# Design review of a minibinder against a putative 4-hydroxy-4-methyl-2-oxoglutarate aldolase

Target aldolase: MSTGFQVLKRKRAVTADLASQYREVPVSTVSDSMHRLTAAGANLRPMHSAGVMAGPAITVRTRPGDNLMVHLALDVAEPGDVVVVDANGDLTNAIIGELMVMHAAKRGLAGIVIHGAIRDSAAIRGQDLPVYAAGITHRGPYKDGPGEINVPISLNGMTINPGDLIIGDEDGVLAVPYDDAEALLEAATAKNAKELEAAARFQAGTSDRTPIRARAEKLGAYFEA

Starting binder, 89 residues: GIEEVLEEFRREYGEDYEELREYIEEMIDDLAYLYEVMKEFGDEFSDEIIERYFRRSAKRTAAEVGKPELYEAFYNLAKHIAEEAKKRR

Backbone model:
Amino acid sequence: MSTGFQVLKRKRAVTADLASQYREVPVSTVSDSMHRLTAAGANLRPMHSAGVMAGPAITVRTRPGDNLMVHLALDVAEPGDVVVVDANGDLTNAIIGELMVMHAAKRGLAGIVIHGAIRDSAAIRGQDLPVYAAGITHRGPYKDGPGEINVPISLNGMTINPGDLIIGDEDGVLAVPYDDAEALLEAATAKNAKELEAAARFQAGTSDRTPIRARAEKLGAYFEA
Amino acid sequence: GIEEVLEEFRREYGEDYEELREYIEEMIDDLAYLYEVMKEFGDEFSDEIIERYFRRSAKRTAAEVGKPELYEAFYNLAKHIAEEAKKRR
Repeated sequence: MSTGFQVLKRKRAVTADLASQYREVPVSTVSDSMHRLTAAGANLRPMHSAGVMAGPAITVRTRPGDNLMVHLALDVAEPGDVVVVDANGDLTNAIIGELMVMHAAKRGLAGIVIHGAIRDSAAIRGQDLPVYAAGITHRGPYKDGPGEINVPISLNGMTINPGDLIIGDEDGVLAVPYDDAEALLEAATAKNAKELEAAARFQAGTSDRTPIRARAEKLGAYFEA
Repeated sequence: GIEEVLEEFRREYGEDYEELREYIEEMIDDLAYLYEVMKEFGDEFSDEIIERYFRRSAKRTAAEVGKPELYEAFYNLAKHIAEEAKKRR
């Protein structure tokens, strides 16, 4: 054991099938089903053009501005995994670029999340793999470590354990605890179905807006006559 | 080999080479990494990907050292390194 500089094995992971079912549910709808308590952070933005991310976490805690442990994470990750890197949000040095994103894509990863900076942003936008980052800089990384793989990490207060479900779309990144992912999928799917039904009623002109006005009046809204 | 390519660059740009050594070594490391990936996944990272990557890398390096006139020199260096690396595949 070498605390601070070790590669550990993931003891559990959400299945690819469970992760794929989340691709049909907006991240915001899943967040609502979790009572909006956590988020990866508004500063984590998609760097790719389109596509959704869903897969079990390979977690990385690394010295900011260094990519040795990220390279090692790509080596241990399996198809469908999401590599999630906690570099403490440091934007001084980019820790991945085009080549590492190409490598991750060829390994079949579902995405990469960098709580830190990236480079080669135009090239990354042109690739298929979902990539989220906190910023962009041209200054390249060190490759000396240290760091740990498959330990608990935190992104802006959101705890991520190895094997937790990581999902992402244009609105951002969210982690769903391993133990909750099956039950939460049921709740989020039901909520999404209700939202789609309400949208259909709106388009058909059958939406009932009376409860909204009634609620506003109950809360004290004045409507000018 | 790669040493011969680097020595030619050093002879032509010798005064600048020592300032640029770290960036040149990074280009060499990136090439080695690219060929590791190509070995694992085939030639999908072939000449077009190498060309695009090193054209961008050369432009970035020239801008970073404040000498945009060196863009072509860096690009030609990257091309020569890539050609030498192909011979080792």

The site centred on the target helix carrying E98, L99, M100, M102, H103, K106 and R107, a hydrophobic patch with charged edges. Target H71 and the loop residues R119 and D120 lay nearby. Binder helix 2 presented Y33, L34, V37 and F41 to the patch, joined by F45 from a loop and I49 and Y53 from helix 3. Around them, binder E40 and E44 paired with target R107 and K106, and binder R52 and R56 with target E98.

None of these binders was made or assayed; all structures and binding effects are predictions.

## F41L

The complex bearing F41L was predicted to be looser than that of the parent, the best design so far. In helix 2, F41 had rested against target H103, K106 and R107, whereas the mutant could not be placed reliably on the target. Leucine kept the hydrophobic character but may have lacked the reach and flat face needed to cover those side chains. The mutation was dropped.

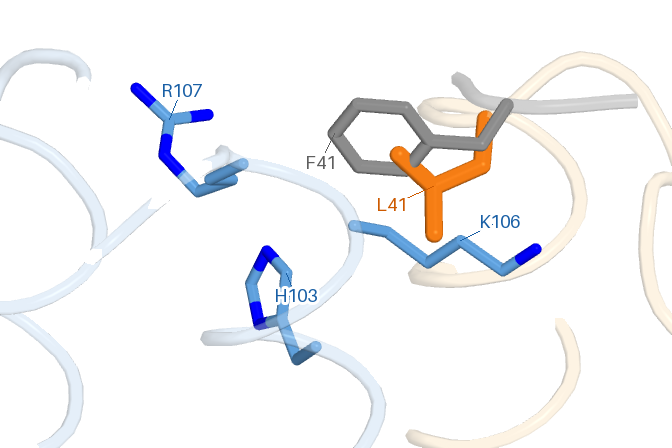
Binder F41L beside target H103, K106 and R107, with the old side chain in gray, the new one in orange and target residues in blue. Throughout, dashed lines are the polar contacts of just the one model drawn; some don't hold up in repeat predictions, and the text doesn't count them.

## E44H + F45L + Y53F

E44H + F45L + Y53F yielded a binder computed to be about equivalent to the parent. Position 44 lost its salt bridge to target K106, and position 45 its contacts with target M102 and K106, while F53 still lay against target L99. Those lost contacts and the tyrosine hydroxyl therefore seemed dispensable here, although opposing effects could have cancelled. The parent was retained.

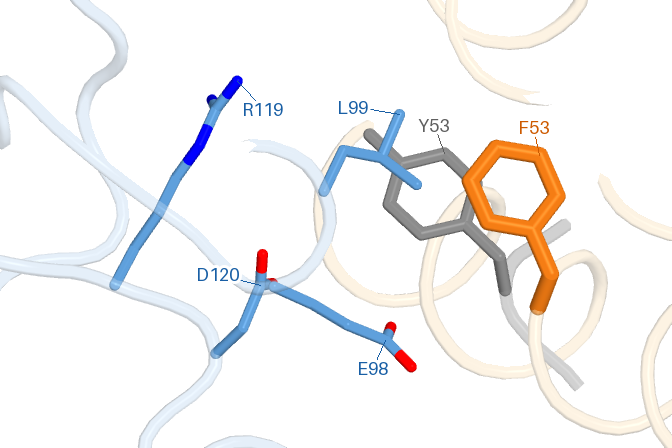
Binder Y53F with target E98, L99, R119 and D120.

## F45Y + R52S + R56V

The predicted consequence of F45Y + R52S + R56V was weakened binding. Both helix 3 arginines had formed salt bridges with target E98, which serine and valine cannot do, and tyrosine added a hydroxyl to the ring that had touched target M102 and K106. No dependable binding mode emerged. Lost charge pairing was a plausible cause, but it was not isolated, and the set was discarded.

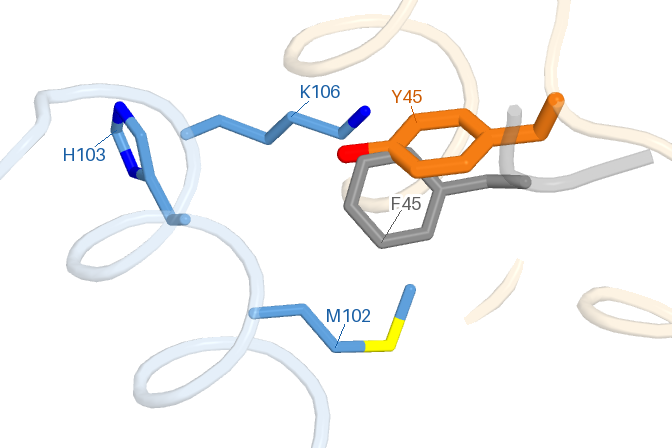
Binder F45Y near target M102, H103 and K106.

## Y33G

Upon Y33G, the complex was predicted to form far less readily. From helix 2, Y33 had nestled among target H71, L99, M100 and H103 and hydrogen-bonded to H103. Glycine removed the entire side chain, and the mutant's position became uncertain. It probably left a cavity in the interface and may also have loosened the helix. Y33 stayed.

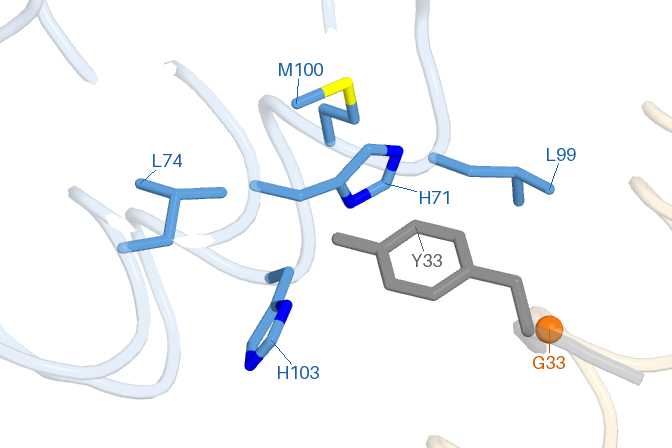
Binder Y33G, overlaid on the parent's pose, with target H71, L74, L99, M100 and H103.

## E26L + F41Y + R60K

If tested, E26L + F41Y + R60K would be expected to come out far behind the parent. Binder E26 had made no lasting contact, F41 had covered target H103, K106 and R107, and R60 had leaned on target R119 despite their like charges. The mutant had no trustworthy docking and was rejected. An awkwardly buried hydroxyl at 41 or the loss of arginine's flat end group at 60 could each have contributed.

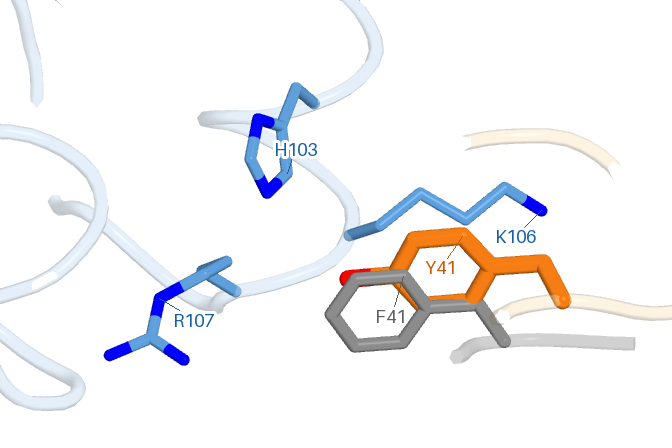
Binder F41Y beside target H103, K106 and R107.

## E26K

With E26K, the modelled complex was likely looser than with the parent. This helix 2 glutamate had no persistent target partner, and the mutant's placement was unresolved, so contacts did not explain the result. One possibility was repulsion between the new lysine and nearby target R119. The mutation was not kept.

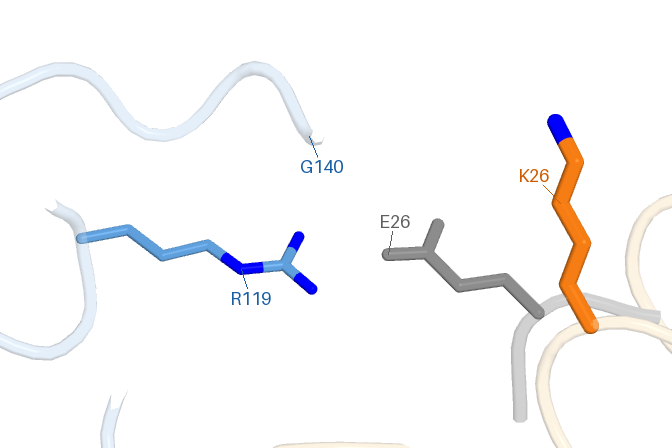
Binder E26K near target R119 and G140.

## E26I

E26I gave a binder predicted to be roughly as tight as the parent. Neither glutamate nor isoleucine engaged the target steadily, although binder R56 gained a contact with target D120. Beside E26K, this suggested that losing the negative charge was tolerable while adding a positive one was costly. The parent was unchanged.

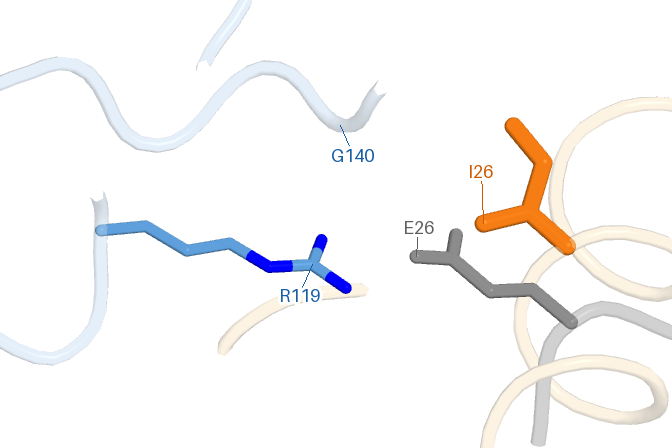
Binder E26I near target R119 and G140.

## T61S

The computed consequence of T61S was strengthened binding. Neither threonine nor serine at this helix 3 position held a target contact. Elsewhere, binder M38 came against target M102 and K106, and binder E64 hydrogen-bonded to target H138, while binder F45 and I49 drew back from M102. Removing a methyl group may have let the helices settle differently on the site. This mutant became the parent.

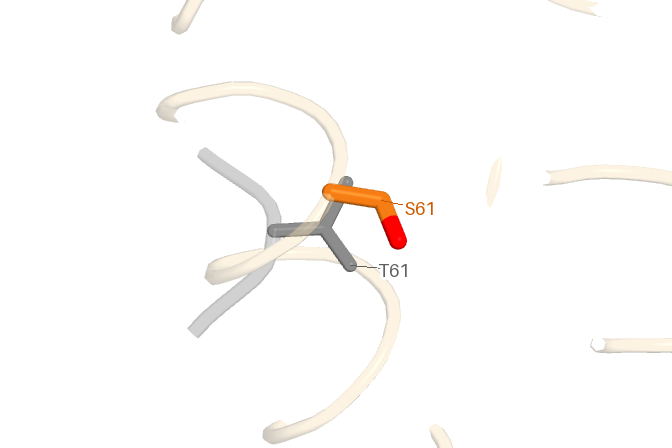
Binder T61S, with no target residue close enough to be shown.

## D43N

Upon D43N, the complex was expected to form far less readily. In the new parent, D43 in helix 2 had made a salt bridge with target K106. Asparagine has nearly the same shape but no charge, and the mutant found no well-defined position on the target. This parent seemed to depend on that ion pair, and it kept D43.

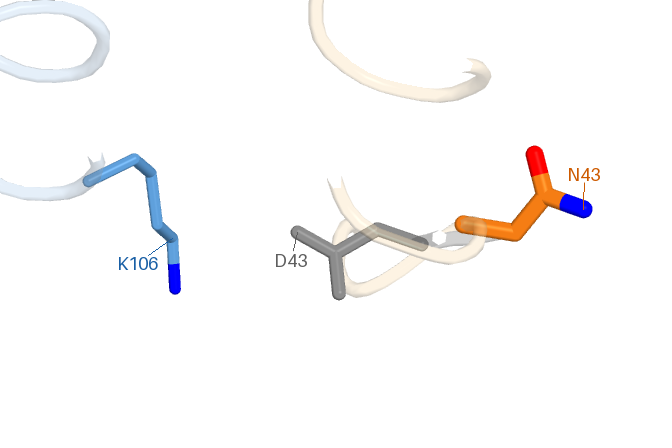
Binder D43N beside target K106.

## L34F

In a test, L34F would be predicted to fall behind the parent. In helix 2, L34 had touched target M102; the phenylalanine met target L99 instead, and binder M38 lost its contacts with target M102 and K106. Among this parent's side chains, the larger ring apparently disturbed more packing than it supplied. The parent stood.

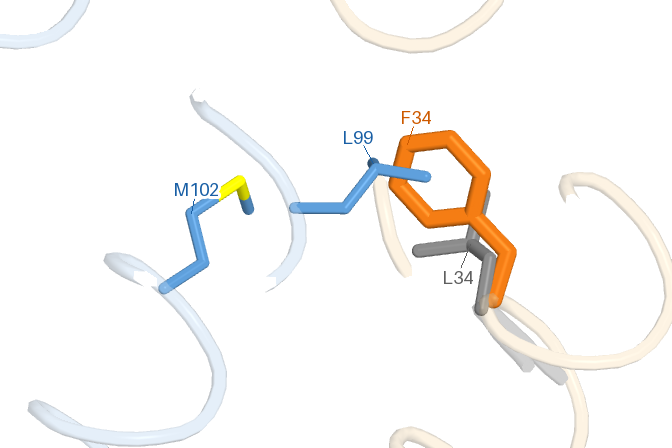
Binder L34F with target L99 and M102.

## L34F + D43N + I49T

The complex bearing L34F + D43N + I49T was predicted to be looser than the parent's. Binder L34 had lain against target M102, I49 had grazed it, and D43 had paired with target K106. The new contacts could not be read with confidence. L34F and D43N had each been unfavorable alone in this parent, so the result said little about I49T. The set was not adopted.

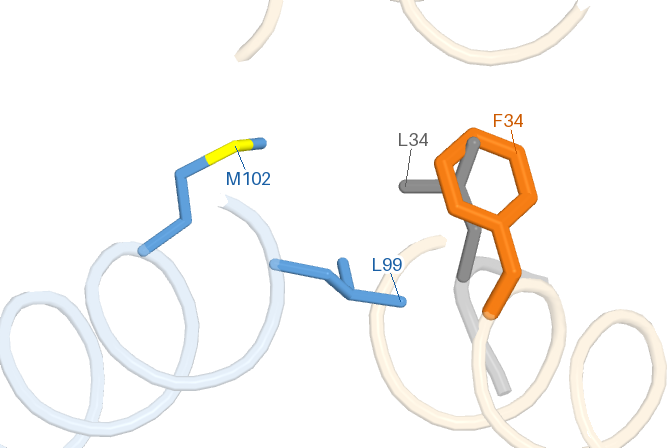
Binder L34F, within the triple mutant, near target L99 and M102.

## D43A + I49A + R60K

D43A + I49A + R60K yielded a far looser binder in the prediction. The alanines removed the charge facing target K106 and trimmed a side chain that had brushed target M102. Lysine replaced an arginine that had touched target R119 and H138 and formed a salt bridge with target D120. No convincing complex emerged, and the set was dropped. Charge loss at 43 would fit the D43N result, though the other mutations may have contributed.

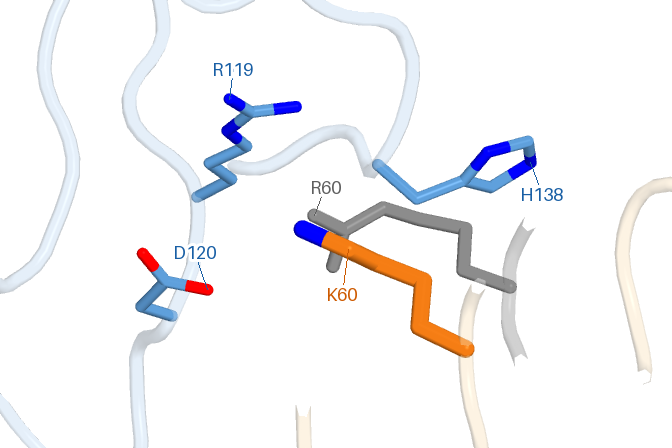
Binder R60K with target R119, D120 and H138.

## Y33H + V37T + R60W

The expected consequence of Y33H + V37T + R60W was greatly weakened binding. Histidine shortened the side chain lodged among target H71, L99, M100 and H103, and threonine added polarity where V37 had met target H103 and K106. Tryptophan could not reproduce R60's salt bridge to target D120. Any of these might have mattered, and the mutant's orientation was too uncertain to judge. None was retained.

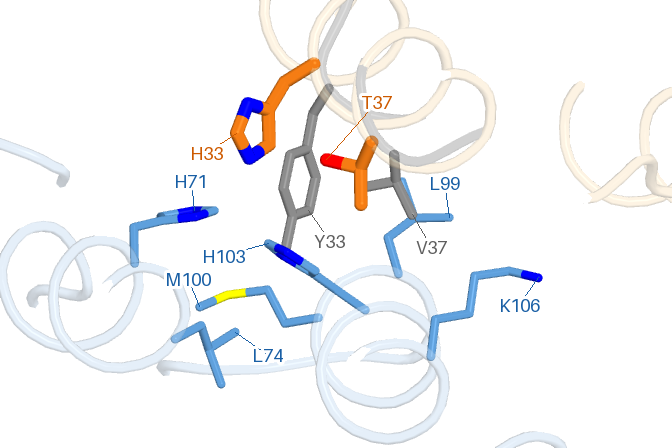
Binder Y33H and V37T, overlaid on the parent's pose, with target H71, L99, M100, H103 and K106.

## F54I

Upon F54I, the complex was computed to form less readily. Position 54 in helix 3 had no stable target contact with either side chain. However, binder M38 left target M102 and K106, binder D30 exchanged its contact with target L99 for a salt bridge to target R119, and binder F41 reached target H103. The effect was probably indirect, through the binder's own packing. The parent was retained.

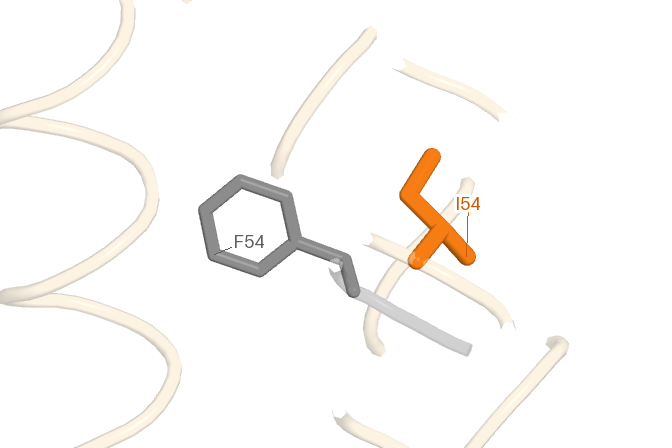
Binder F54I, with no target residue near enough to be drawn.

## V37I + F41Y + R56Y

If tested, V37I + F41Y + R56Y would be expected to trail the parent by a wide margin. Binder V37 and F41 had together covered target H103, K106 and R107, and R56 had paired with target E98 and D120. The mutant could not be docked reliably, perhaps through crowding along helix 2 or the lost charge. Both sets containing F41Y had now fared very poorly, but neither isolated it. This set was discarded too.

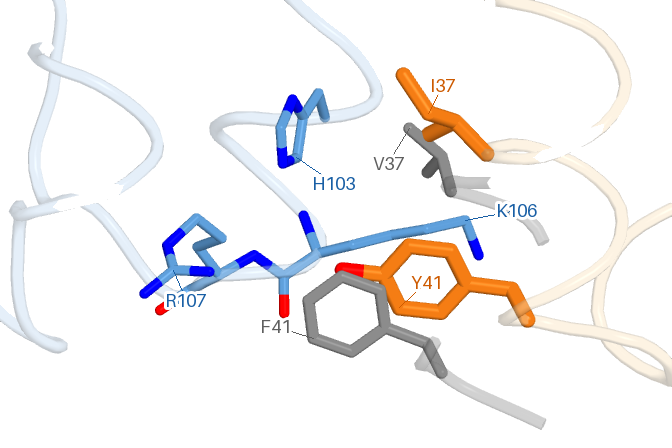
Binder F41Y and V37I, overlaid on the parent's pose, with target H103, K106 and R107.

## L34F + I49T + F54I

The complex bearing L34F + I49T + F54I was predicted to be far tighter than the parent's. Position 34 shifted from target M102 to L99, T49 only grazed M102, as isoleucine had, and I54 stayed off the target. Binder V37 gained contact with target L99 and binder F41 with target H103, while binder D30 left L99 for a salt bridge with target K143. Binder E26 lost a salt bridge to target R119, and binder M38 its contact with M102.

L34F and F54I had each been unfavorable alone in this same parent, so the effects were not additive. A smaller residue at 54 may have made room for the larger one at 34, but the pair was never examined without I49T. All three mutations joined T61S in the new parent.

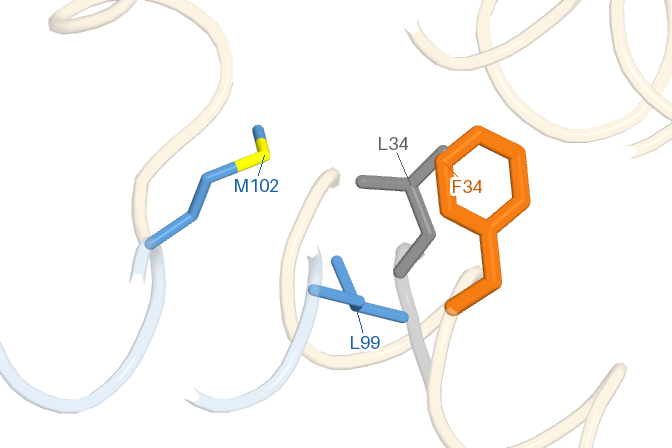
Binder L34F, in combination with I49T and F54I, near target L99 and M102.

## R11E + D43N + R56N

R11E + D43N + R56N yielded a binder predicted to be tighter than the parent. R56 had formed a salt bridge with target E98 and touched target D120; N56 hydrogen-bonded to E98 instead, and binder T49 and Y53 settled against target M102. The shorter side chain may have let helix 3 approach more closely, though no mutation could be credited alone.

Positions 11, in helix 1, and 43 had no steady target partner before or after. D43 was already free of target K106 in this parent, which could explain why its previously costly mutation was now tolerated. All three were carried forward.

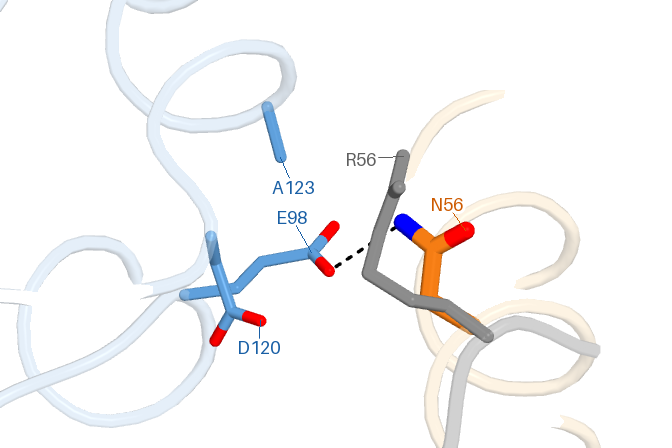
Binder R56N with target E98, D120 and A123.

## R11E + L34F + D43N + I49T + F54I + R56N + T61S

The best design overall combined these mutations. Its interface was modelled with confidence, and it was predicted to bind far better than the starting binder.

Final binder: GIEEVLEEFREEYGEDYEELREYIEEMIDDLAYFYEVMKEFGNEFSDETIERYIRNSAKRSAAEVGKPELYEAFYNLAKHIAEEAKKRR

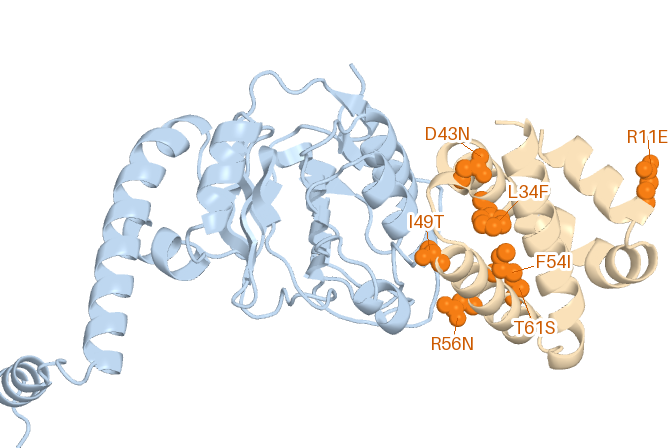
The whole final complex, with the target in pale blue, the binder in pale orange and side chains that differ from the start as orange spheres.

## What this target wants from a binder

The predictions favored an aromatic, hydrophobic face on binder helix 2. The clearest cases were tyrosine at 33, against target H71, L99, M100 and H103, and phenylalanine at 41, across target H103, K106 and R107. Binder F34, V37, F45, T49 and Y53 completed the cover over target L99 and M102, with leucine at 45 and phenylalanine at 53 tolerated within one combination. Phenylalanine at 34 was favored only alongside T49 and I54, and serine at 61 helped without a direct contact.

At the rim, the favored design offered complementary polar groups: binder D30 for target K143, binder R52 and N56 for target E98, and binder R60 for target D120. A neutral hydrogen-bonding residue sufficed at 56 with R52 present. Every set that replaced R60 was predicted to bind worse, though none isolated it.

The predictions argued against stripping the ring from 33 or 41, placing lysine at 26, or neutralizing D43 while it paired with target K106, and less directly against tyrosine at 41. They also favored rechecking rejected mutations in new combinations, since the outcomes at 34, 43 and 54 depended on the rest of the binder.